# Shaping a nanobody against a diatom gamma carbonic anhydrase

Target, gamma carbonic anhydrase from Bacillariophyta: MVRKVGQSLDGLGSSMEVCKYKDRLVPSTRFVAVDGVTPTVDPLTAFVAPSASVIGDVTLGKNSSVWYGATVRGDVHKVSIGENTCVGDRAVIHVAKIQGDFPSVIGDNVTIGPGAIVHAATLKNSVVVGANAQVLDGSVVEQNSIIAAGAVVTPGTTVGEGQYWSGSPAKMVRKVSAEELASSAENTVETLELARMHHFETSKDHEQIQKDEEAYEDAMTRDPEYWQPDPNAKEEGDVLGQGSPGLIFDTVLTNPEEGLKLKQQRKAA

Starting nanobody: DVQLQESGGGLVQAGGSLRLSCAASGSDIPKYDVGWWRQAPGKEREFVARILPGFAINLADSVKGRFTISIDSAENTLALQMNRLKPEDTAVYYCFAFNKKVYWGQGTQVTVSS

This is the structural model for those sequences.
Amino acid sequence: MVRKVGQSLDGLGSSMEVCKYKDRLVPSTRFVAVDGVTPTVDPLTAFVAPSASVIGDVTLGKNSSVWYGATVRGDVHKVSIGENTCVGDRAVIHVAKIQGDFPSVIGDNVTIGPGAIVHAATLKNSVVVGANAQVLDGSVVEQNSIIAAGAVVTPGTTVGEGQYWSGSPAKMVRKVSAEELASSAENTVETLELARMHHFETSKDHEQIQKDEEAYEDAMTRDPEYWQPDPNAKEEGDVLGQGSPGLIFDTVLTNPEEGLKLKQQRKAA
Amino acid sequence: DVQLQESGGGLVQAGGSLRLSCAASGSDIPKYDVGWWRQAPGKEREFVARILPGFAINLADSVKGRFTISIDSAENTLALQMNRLKPEDTAVYYCFAFNKKVYWGQGTQVTVSS
């Protein structure tokens, strides 16, 4: 309480000092170089979340996505990720020198579930790794296979083509069904569409987001006495001729595609 | 509801070729999530080939370089061209299509003699 009054002059100095440190802080960086090796990310990658970490010698193919909190570390050995591959929320892909020098090689159309760990392993095309599953050093998962949620593929294990494995330690349970293969292919398309939506919303610059918020807050706090209603307005409060500015703002926040369409139509008019 | 009918099976010498066709009754063959599975005597049905969304081709390792899958839009059929056939390719071949669930054909016999 007393600090508020005494801070008017010293507070400016402290605020300026704090602002200088904020200006010196390293921005959140999704892509990190190690030993001069920067991740190679295809320009047509669908989405890399702001909170994801892609570090060192990593190749990321087109239409692939790395989701929130995921870590892809190519600092010890190369990590190669193909096309149309999804690295789910908080998943970890990396290599450490524990048992020989194996890279992590991940093919096309692979789904890596939330919280999964891929450590120095090869995932062939169209593999699904379930949520919180672990695929450990030197393992090879052949194409069209599924690793069940929570399963642990122990080091050096080969999961055969089109096999469904489960458990800790993981064992072959059955062959993957035609329905599972088709379903995972459809999920890849749905994930690509969702990734593009997230890419669009997370790519908005800070100034545009602030402008949208300030315009919304200004519209919601305006004193009616300062407003002169449009003489052609059909309803009270219809200042812009299209309903409340808050409704447009809410549409952008809750229905991104429709909201963007409305913003573009307003801008063009 | 898709009803699928295979044709083109038969007896062929090792090293020979066959072309299988799959036609749908009452509706068009989907352009993706379609493919072929096969079942040898005493074995489980195994994956052969499929067309993924985006028209990417996925082939079992045992048939890569020998089999080709395609859709013939003019004929509205799914085709499997099988070249350099081996006795191990002897099986009943099933066409499949996926639309919320998998639809199977009745199968066509392919026999490859030594």

The site has two parts. A target helix presents nonpolar Ala178, Leu181, Ala182, Ala185 and Val189, flanked by Glu179 and Glu186. Beside it lies a polar surface, mostly loops, that includes Asn84, Asp108, Asn109, Asn125, Ser126, Gln143 and Asn144.

All structures and changes in binding described here are computed predictions, unconfirmed by experiment. Numbering runs sequentially along each chain, without an antibody scheme. Each variant is built on the template, meaning the best design so far.

## 1. Binder positions 99 and 102

CDR3 receives arginine in place of Asn99, which has no stable contact, and leucine in place of Val102, which rests on target Ala178 and Glu179. The pair is predicted to diminish binding sharply and is dropped. No reliable pose emerges, so contacts cannot explain the loss.

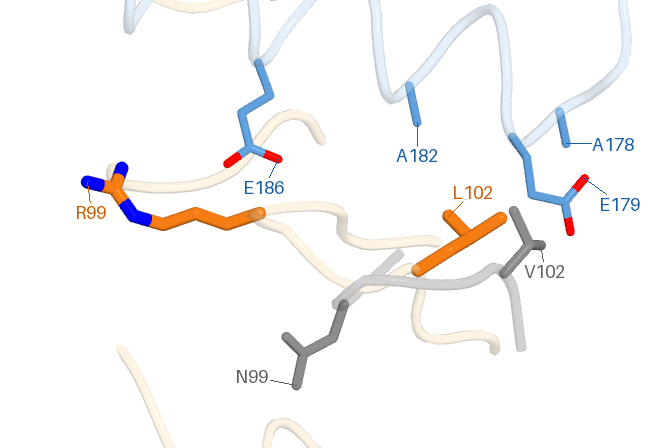
Leucine in place of Val102 and arginine in place of Asn99 near target Ala178, Glu179 and Glu186, with old side chains gray, new ones orange and target residues blue. Each close-up shows one of several predicted models, with close polar atoms joined by dashes; the text counts only contacts that most of the models share.

## 2. Binder positions 30 and 98

This variant has serine in place of both Pro30 in CDR1, which lacks a steady partner, and Phe98 in CDR3, which lies against target Ala182 and Glu186. It greatly underperforms in silico, leaving the starting design as the template. Its placement is uncertain, and the two effects cannot be separated.

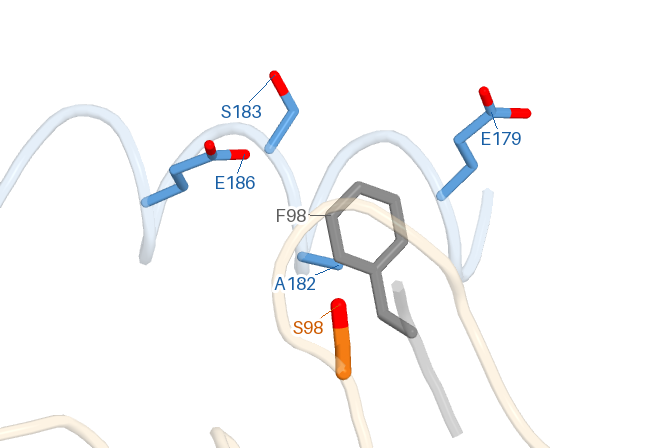
Serine in place of Phe98, near target Ala182 and Glu186.

## 3. Binder positions 58, 98 and 102

Isoleucine in place of Asn58 changes a CDR2 residue that hydrogen-bonds to target Gln143 and Asn144. With it come serine in place of Phe98 and leucine in place of Val102, both facing the helix. The modelled interface improves, and all three mutations enter the template.

Ile58 packs against target Asn125, Gln143 and Asn144, suggesting that polar residues can also offer a packing surface. Ser98 only grazes target Ala182, Leu102 keeps valine's partners, and binder Asp33 loses its like-charge approach to target Glu186. Both CDR3 mutations appear in the rejected variants above, so a poor combination need not condemn its members.

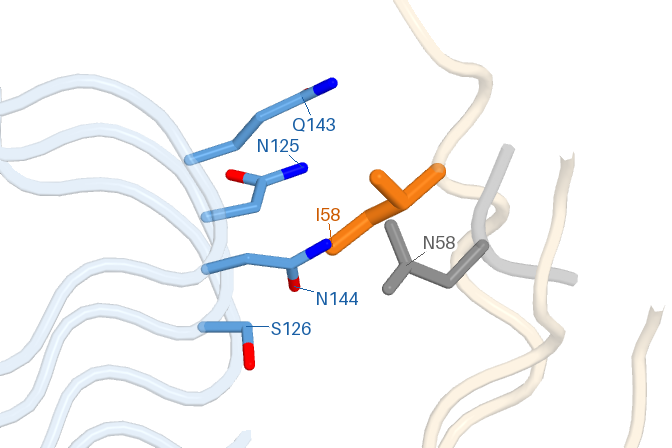
Isoleucine in place of Asn58, near target Asn125, Gln143 and Asn144.

## 4. Binder positions 33, 50 and 54

The mutations are leucine in place of Asp33, isoleucine in place of Arg50 and histidine in place of Gly54. Asp33 touches target Ala182 and Ala185, while Gly54 brushes Glu83 and Asn84. Arg50 hydrogen-bonds to target Ser126, Asn144 and the backbone of Leu181, against which it also packs.

The set is predicted to be very harmful and is discarded. There is no dependable pose, but isoleucine's inability to make arginine's hydrogen bonds is a plausible cause.

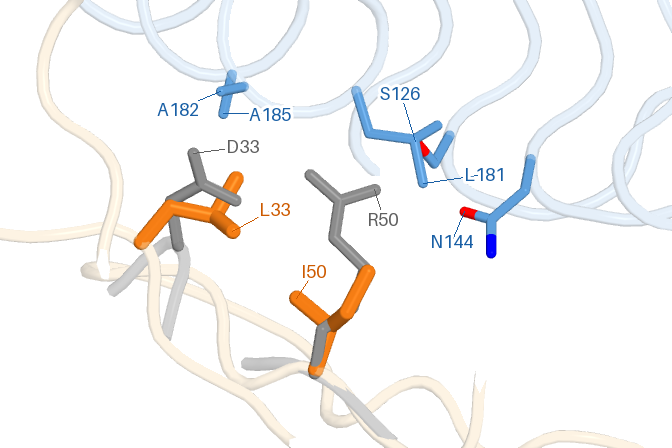
Isoleucine in place of Arg50 and leucine in place of Asp33, overlaid on the template's pose near target Ser126, Asn144 and Ala185.

## 5. Binder positions 50 and 52

Serine in place of Arg50 alters the same link between loops and helix, and isoleucine in place of Leu52 alters a contact with target Asn109 and Ser126. Predicted binding falls steeply, so the template stands. The variant cannot be placed confidently. Serine can form hydrogen bonds, but is probably too short to span arginine's partners.

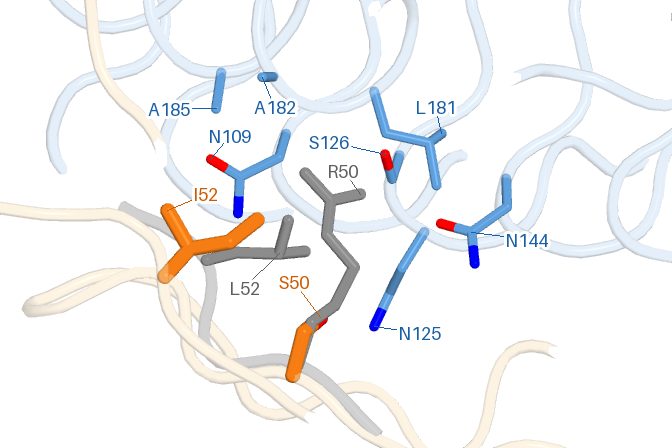
Serine in place of Arg50 and isoleucine in place of Leu52, overlaid on the template's pose near target Asn109, Ser126 and Leu181.

## 6. Binder positions 33, 58 and 98

Here the binder carries tyrosine in place of Asp33, aspartate in place of Ile58 and threonine in place of Ser98. Asp33 and Ser98 face the helix alanines, and Ile58 covers target Asn125, Gln143 and Asn144. The variant underperforms badly in silico and is set aside. No clear pose results; crowding at the helix and a partly buried charge at 58 are both possible causes.

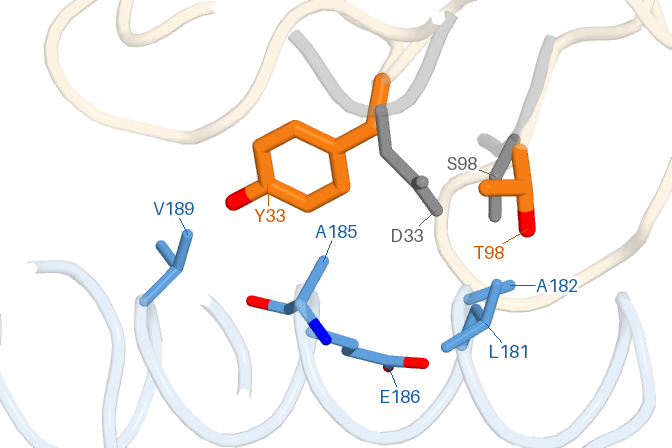
Tyrosine in place of Asp33 and threonine in place of Ser98, overlaid on the template's pose near target Ala182 and Ala185.

## 7. Binder positions 53, 56 and 98

This variant combines leucine in place of Pro53, serine in place of Ala56 and threonine in place of Ser98. Pro53 sits against target Ala185, Thr188 and Val189, and its backbone hydrogen-bonds to Asn84 and Asn109. Ala56 skims target Asp108 and Asn109, as Ser98 does Ala182.

Together they are predicted to diminish binding greatly, and none is kept. Without a trustworthy pose, one can only suggest that proline's ring holds CDR2 in a useful shape.

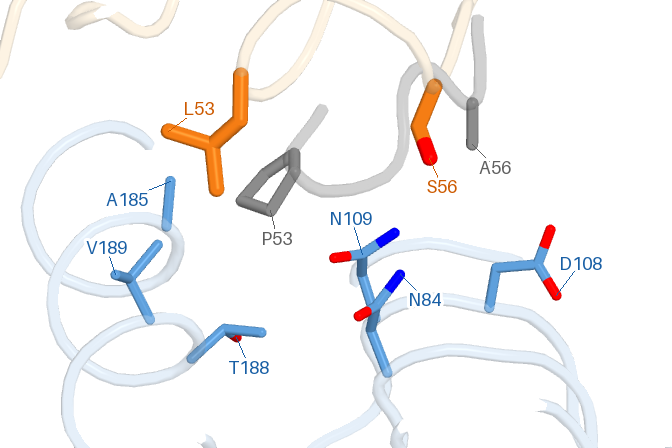
Leucine in place of Pro53 and serine in place of Ala56, overlaid on the template's pose near target Asn84, Asn109 and Val189.

## 8. Binder positions 32 and 50

Valine in place of Tyr32 changes a CDR1 contact with target Val189, and leucine in place of Arg50 changes the partner of target Ser126, Asn144 and Leu181. The computed result is much worse, and the template is unchanged. No pose is convincing. Leucine might preserve nonpolar packing, but its side chain cannot hydrogen-bond.

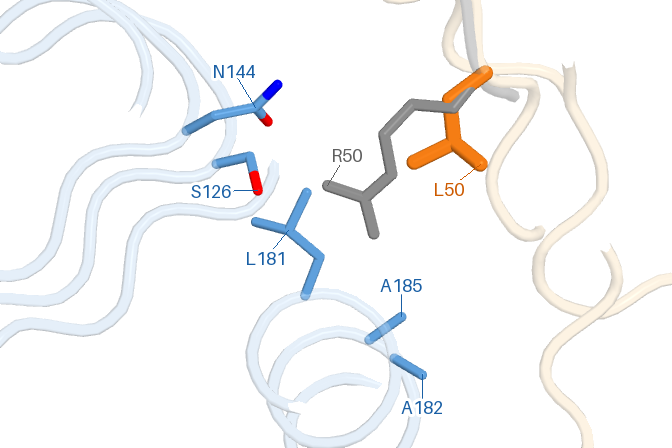
Leucine in place of Arg50, overlaid on the template's pose near target Ser126, Asn144 and Leu181.

## 9. Binder positions 32 and 33

CDR1 takes glutamine in place of Tyr32, which touches target Val189, and tyrosine in place of Asp33, which touches Ala182 and Ala185. The modelled interface deteriorates, so the pair is dropped.

Gln32 finds no steady partner. Tyr33 additionally reaches target Leu181 and binder Phe55 gains contacts, but the pose shifts and binder Arg50 loses its hold on Asn144 and Leu181. The new ring may compete with arginine for space.

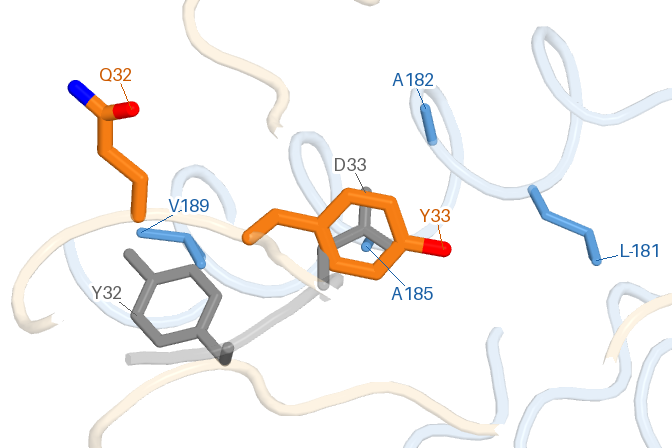
Tyrosine in place of Asp33 and glutamine in place of Tyr32, near target Leu181, Ala185 and Val189.

## 10. Binder positions 33 and 56

Asparagine in place of Asp33, beside target Ala182 and Ala185, accompanies serine in place of Ala56, which lightly touches Asp108 and Asn109. The combination is predicted to boost binding greatly and becomes the template.

Asn33 rests on target Ala185, and Ser56 hydrogen-bonds to Asn109. As the pose shifts, binder Phe47 and Leu52 meet the helix, while Tyr32 loses target Val189 and Arg50 its bonds to Ser126 and Asn144. Removing a charge from a nonpolar patch and adding a hydrogen bond could each help; neither is tested alone.

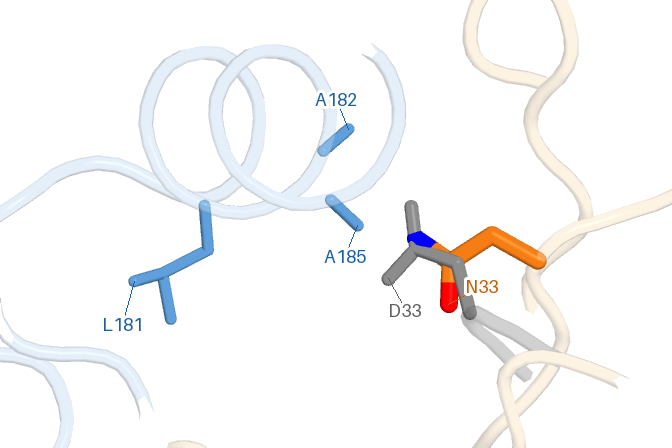
Asparagine in place of Asp33, near target Leu181, Ala182 and Ala185.

## 11. Binder positions 50 and 56

The variant has tryptophan in place of Arg50, now only grazing target Asn109 and Ser126, and alanine in place of Ser56, which bonds to Asn109. It falls far behind in silico and is rejected. No reliable pose is found. The rigid indole may not fit where arginine does, and losing the hydroxyl may add to the cost.

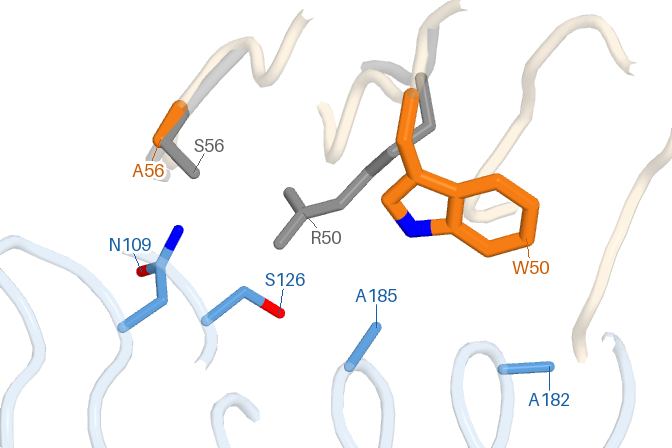
Tryptophan in place of Arg50 and alanine in place of Ser56, overlaid on the template's pose near target Asn109 and Ser126.

## 12. Binder positions 52 and 57

CDR2 receives isoleucine in place of Leu52, now against target Ala185 and Val189, and threonine in place of Ile57, which has no lasting contact. These mutations are predicted to be harmful and are not kept.

Ile52 retains only Ala185, and Thr57 finds no partner. Although binder Arg50 gains hydrogen bonds, Ser56 loses its bond to target Asn109, and Lys100 its salt bridge to target Glu190. Branching nearer the backbone at 52 may alter how the loop sits.

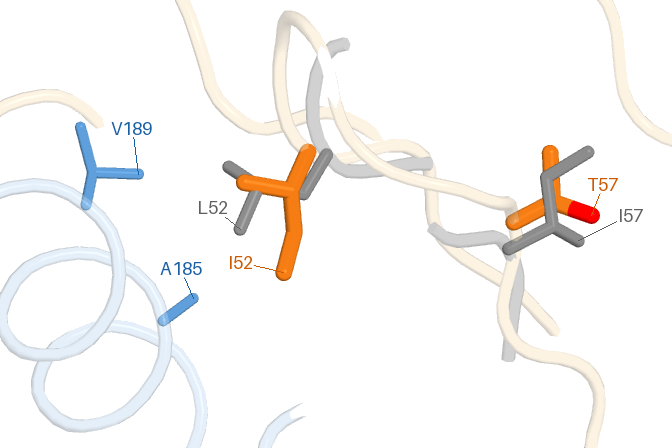
Isoleucine in place of Leu52 and threonine in place of Ile57, with target Ala185 and Val189.

## 13. Binder positions 33, 56 and 98

The mutations are glutamine in place of Asn33, tyrosine in place of Ser56 and threonine in place of Ser98. The old residues meet target Ala185, Asn109 and, faintly, Ala182, respectively. A large loss of binding is predicted, and the template stays. The pose is unresolved, but all three side chains grow, so crowding is a reasonable guess.

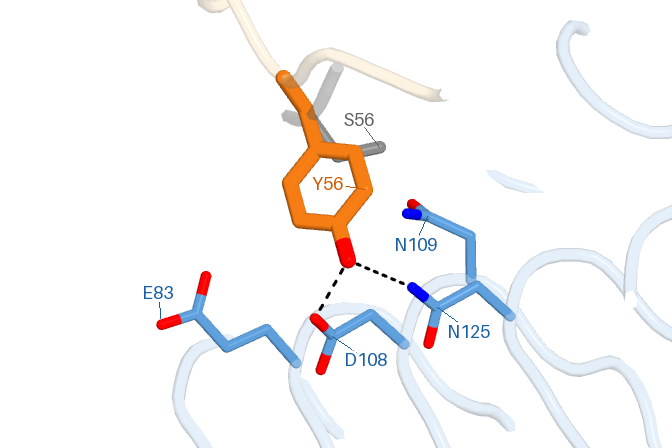
Tyrosine in place of Ser56, near target Glu83, Asp108 and Asn109.

## 14. Binder positions 33 and 56

Histidine in place of Asn33 changes the contact with target Ala185, and aspartate in place of Ser56 changes the hydrogen-bond partner of target Asn109. The modelled interface deteriorates severely, and the variant is discarded.

His33 touches target Ala182 and Ala185, while Asp56 lies close to target Glu83 and Asp108, making repulsion a likely contributor. Binder Arg50 gains hydrogen bonds, but Leu52 loses target Val189 and Lys100 loses its salt bridge.

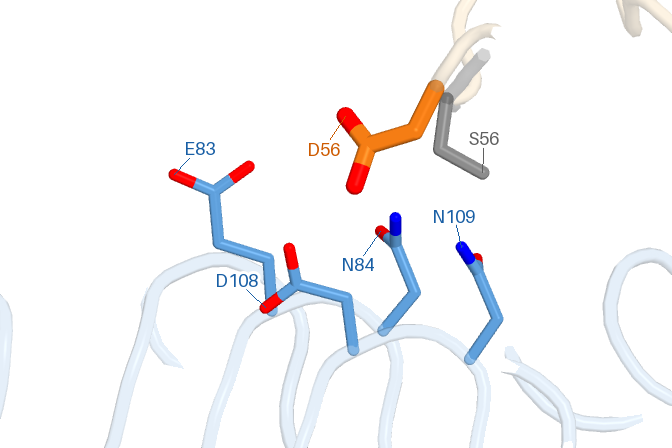
Aspartate in place of Ser56, near target Glu83, Asp108 and Asn109.

## 15. Binder positions 32 and 55

This variant has histidine in place of Tyr32, currently without a steady contact, and glycine in place of Phe55, which lies against target Asn84, Thr188, Val189 and Leu192. It outperforms the template in silico and replaces it.

His32 hydrogen-bonds to target Glu186 and touches Val189, whereas Gly55 has no stable partner. In the shifted pose, binder Arg50 regains target Ser126, Asn144 and Leu181, while binder Trp37, Phe47 and Leu52 each lose a helix contact. The new hydrogen bonds may outweigh the lost packing, though neither mutation can be credited alone.

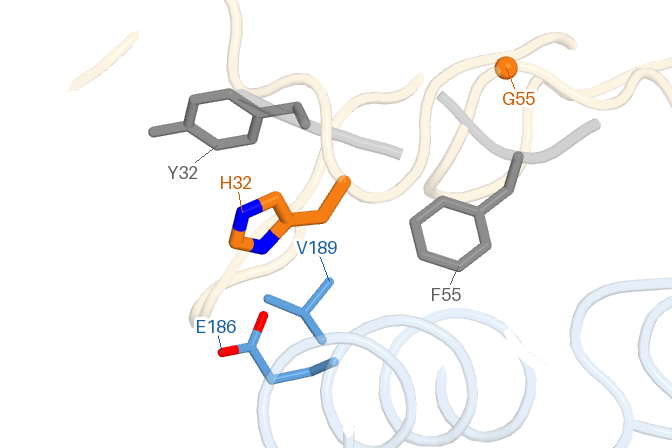
Glycine in place of Phe55 and histidine in place of Tyr32 near target Glu186 and Val189, with the earlier binder overlaid on the variant's pose.

## 16. Binder positions 58 and 102

Aspartate stands in place of both Ile58, which contacts target Asn125, Gln143 and Asn144, and Leu102, which contacts Ala178, Glu179 and Ala182. The pair is predicted to be strongly harmful and is dropped. No credible pose emerges; lost nonpolar packing and repulsion from target Glu179 are plausible reasons.

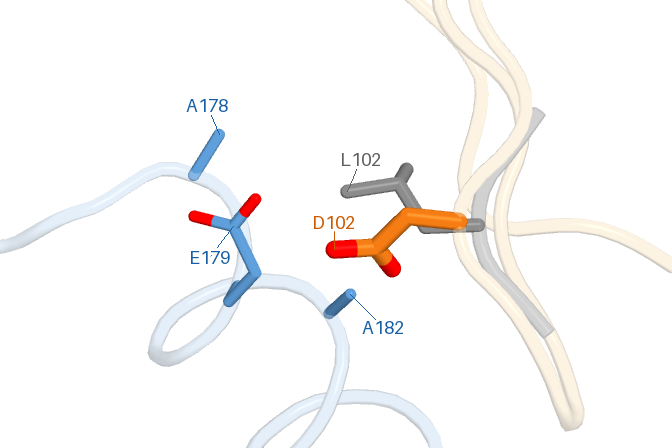
Aspartate in place of Leu102, overlaid on the template's pose near target Ala178, Glu179 and Ala182.

## What this target wants from a binder

Variant 15 is the best overall, with a confidently modelled interface and predicted binding far better than the start. It accumulates the mutations of variants 3, 10 and 15.

Final nanobody: DVQLQESGGGLVQAGGSLRLSCAASGSDIPKHNVGWWRQAPGKEREFVARILPGGSIILADSVKGRFTISIDSAENTLALQMNRLKPEDTAVYYCFASNKKLYWGQGTQVTVSS

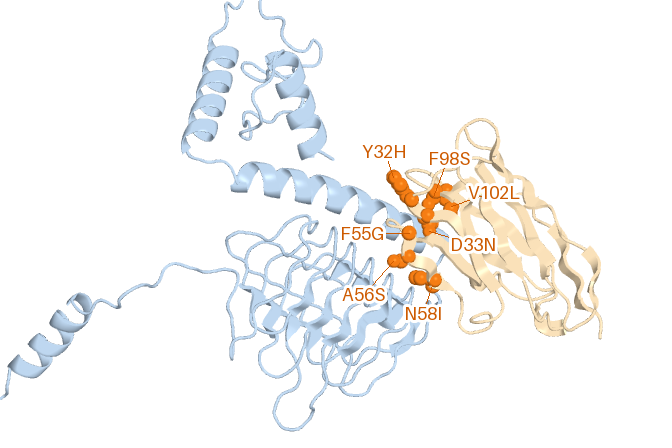
The whole final complex, with the target pale blue, the binder pale orange and side chains that differ from the start as orange spheres.

Along the target helix, the predictions favor nonpolar packing: binder Trp37, Leu102 and Trp104 around target Ala178, and Pro53 over Ala185 and Val189. They also favor compact, neutral Asn33 against target Ala185, and a hydrogen-bond donor such as His32 beside target Glu186.

On the polar surface, they favor long Arg50 bonding to target Ser126 and Asn144, with aliphatic Leu52 and Ile58 packing alongside. Small, polar Ser56 bonds to target Asp108 in the final pose. The backbones of binder Pro53, Leu59 and Asp61 add bonds to target Asn109, Gln143 and Glu161.

The predictions argue against replacing Arg50 or Pro53, against isoleucine at 52, larger side chains at 33, threonine at 98 and tyrosine at 56, and against aspartate at 56, 58 or 102. Because every variant carries more than one mutation, each of these preferences remains an inference.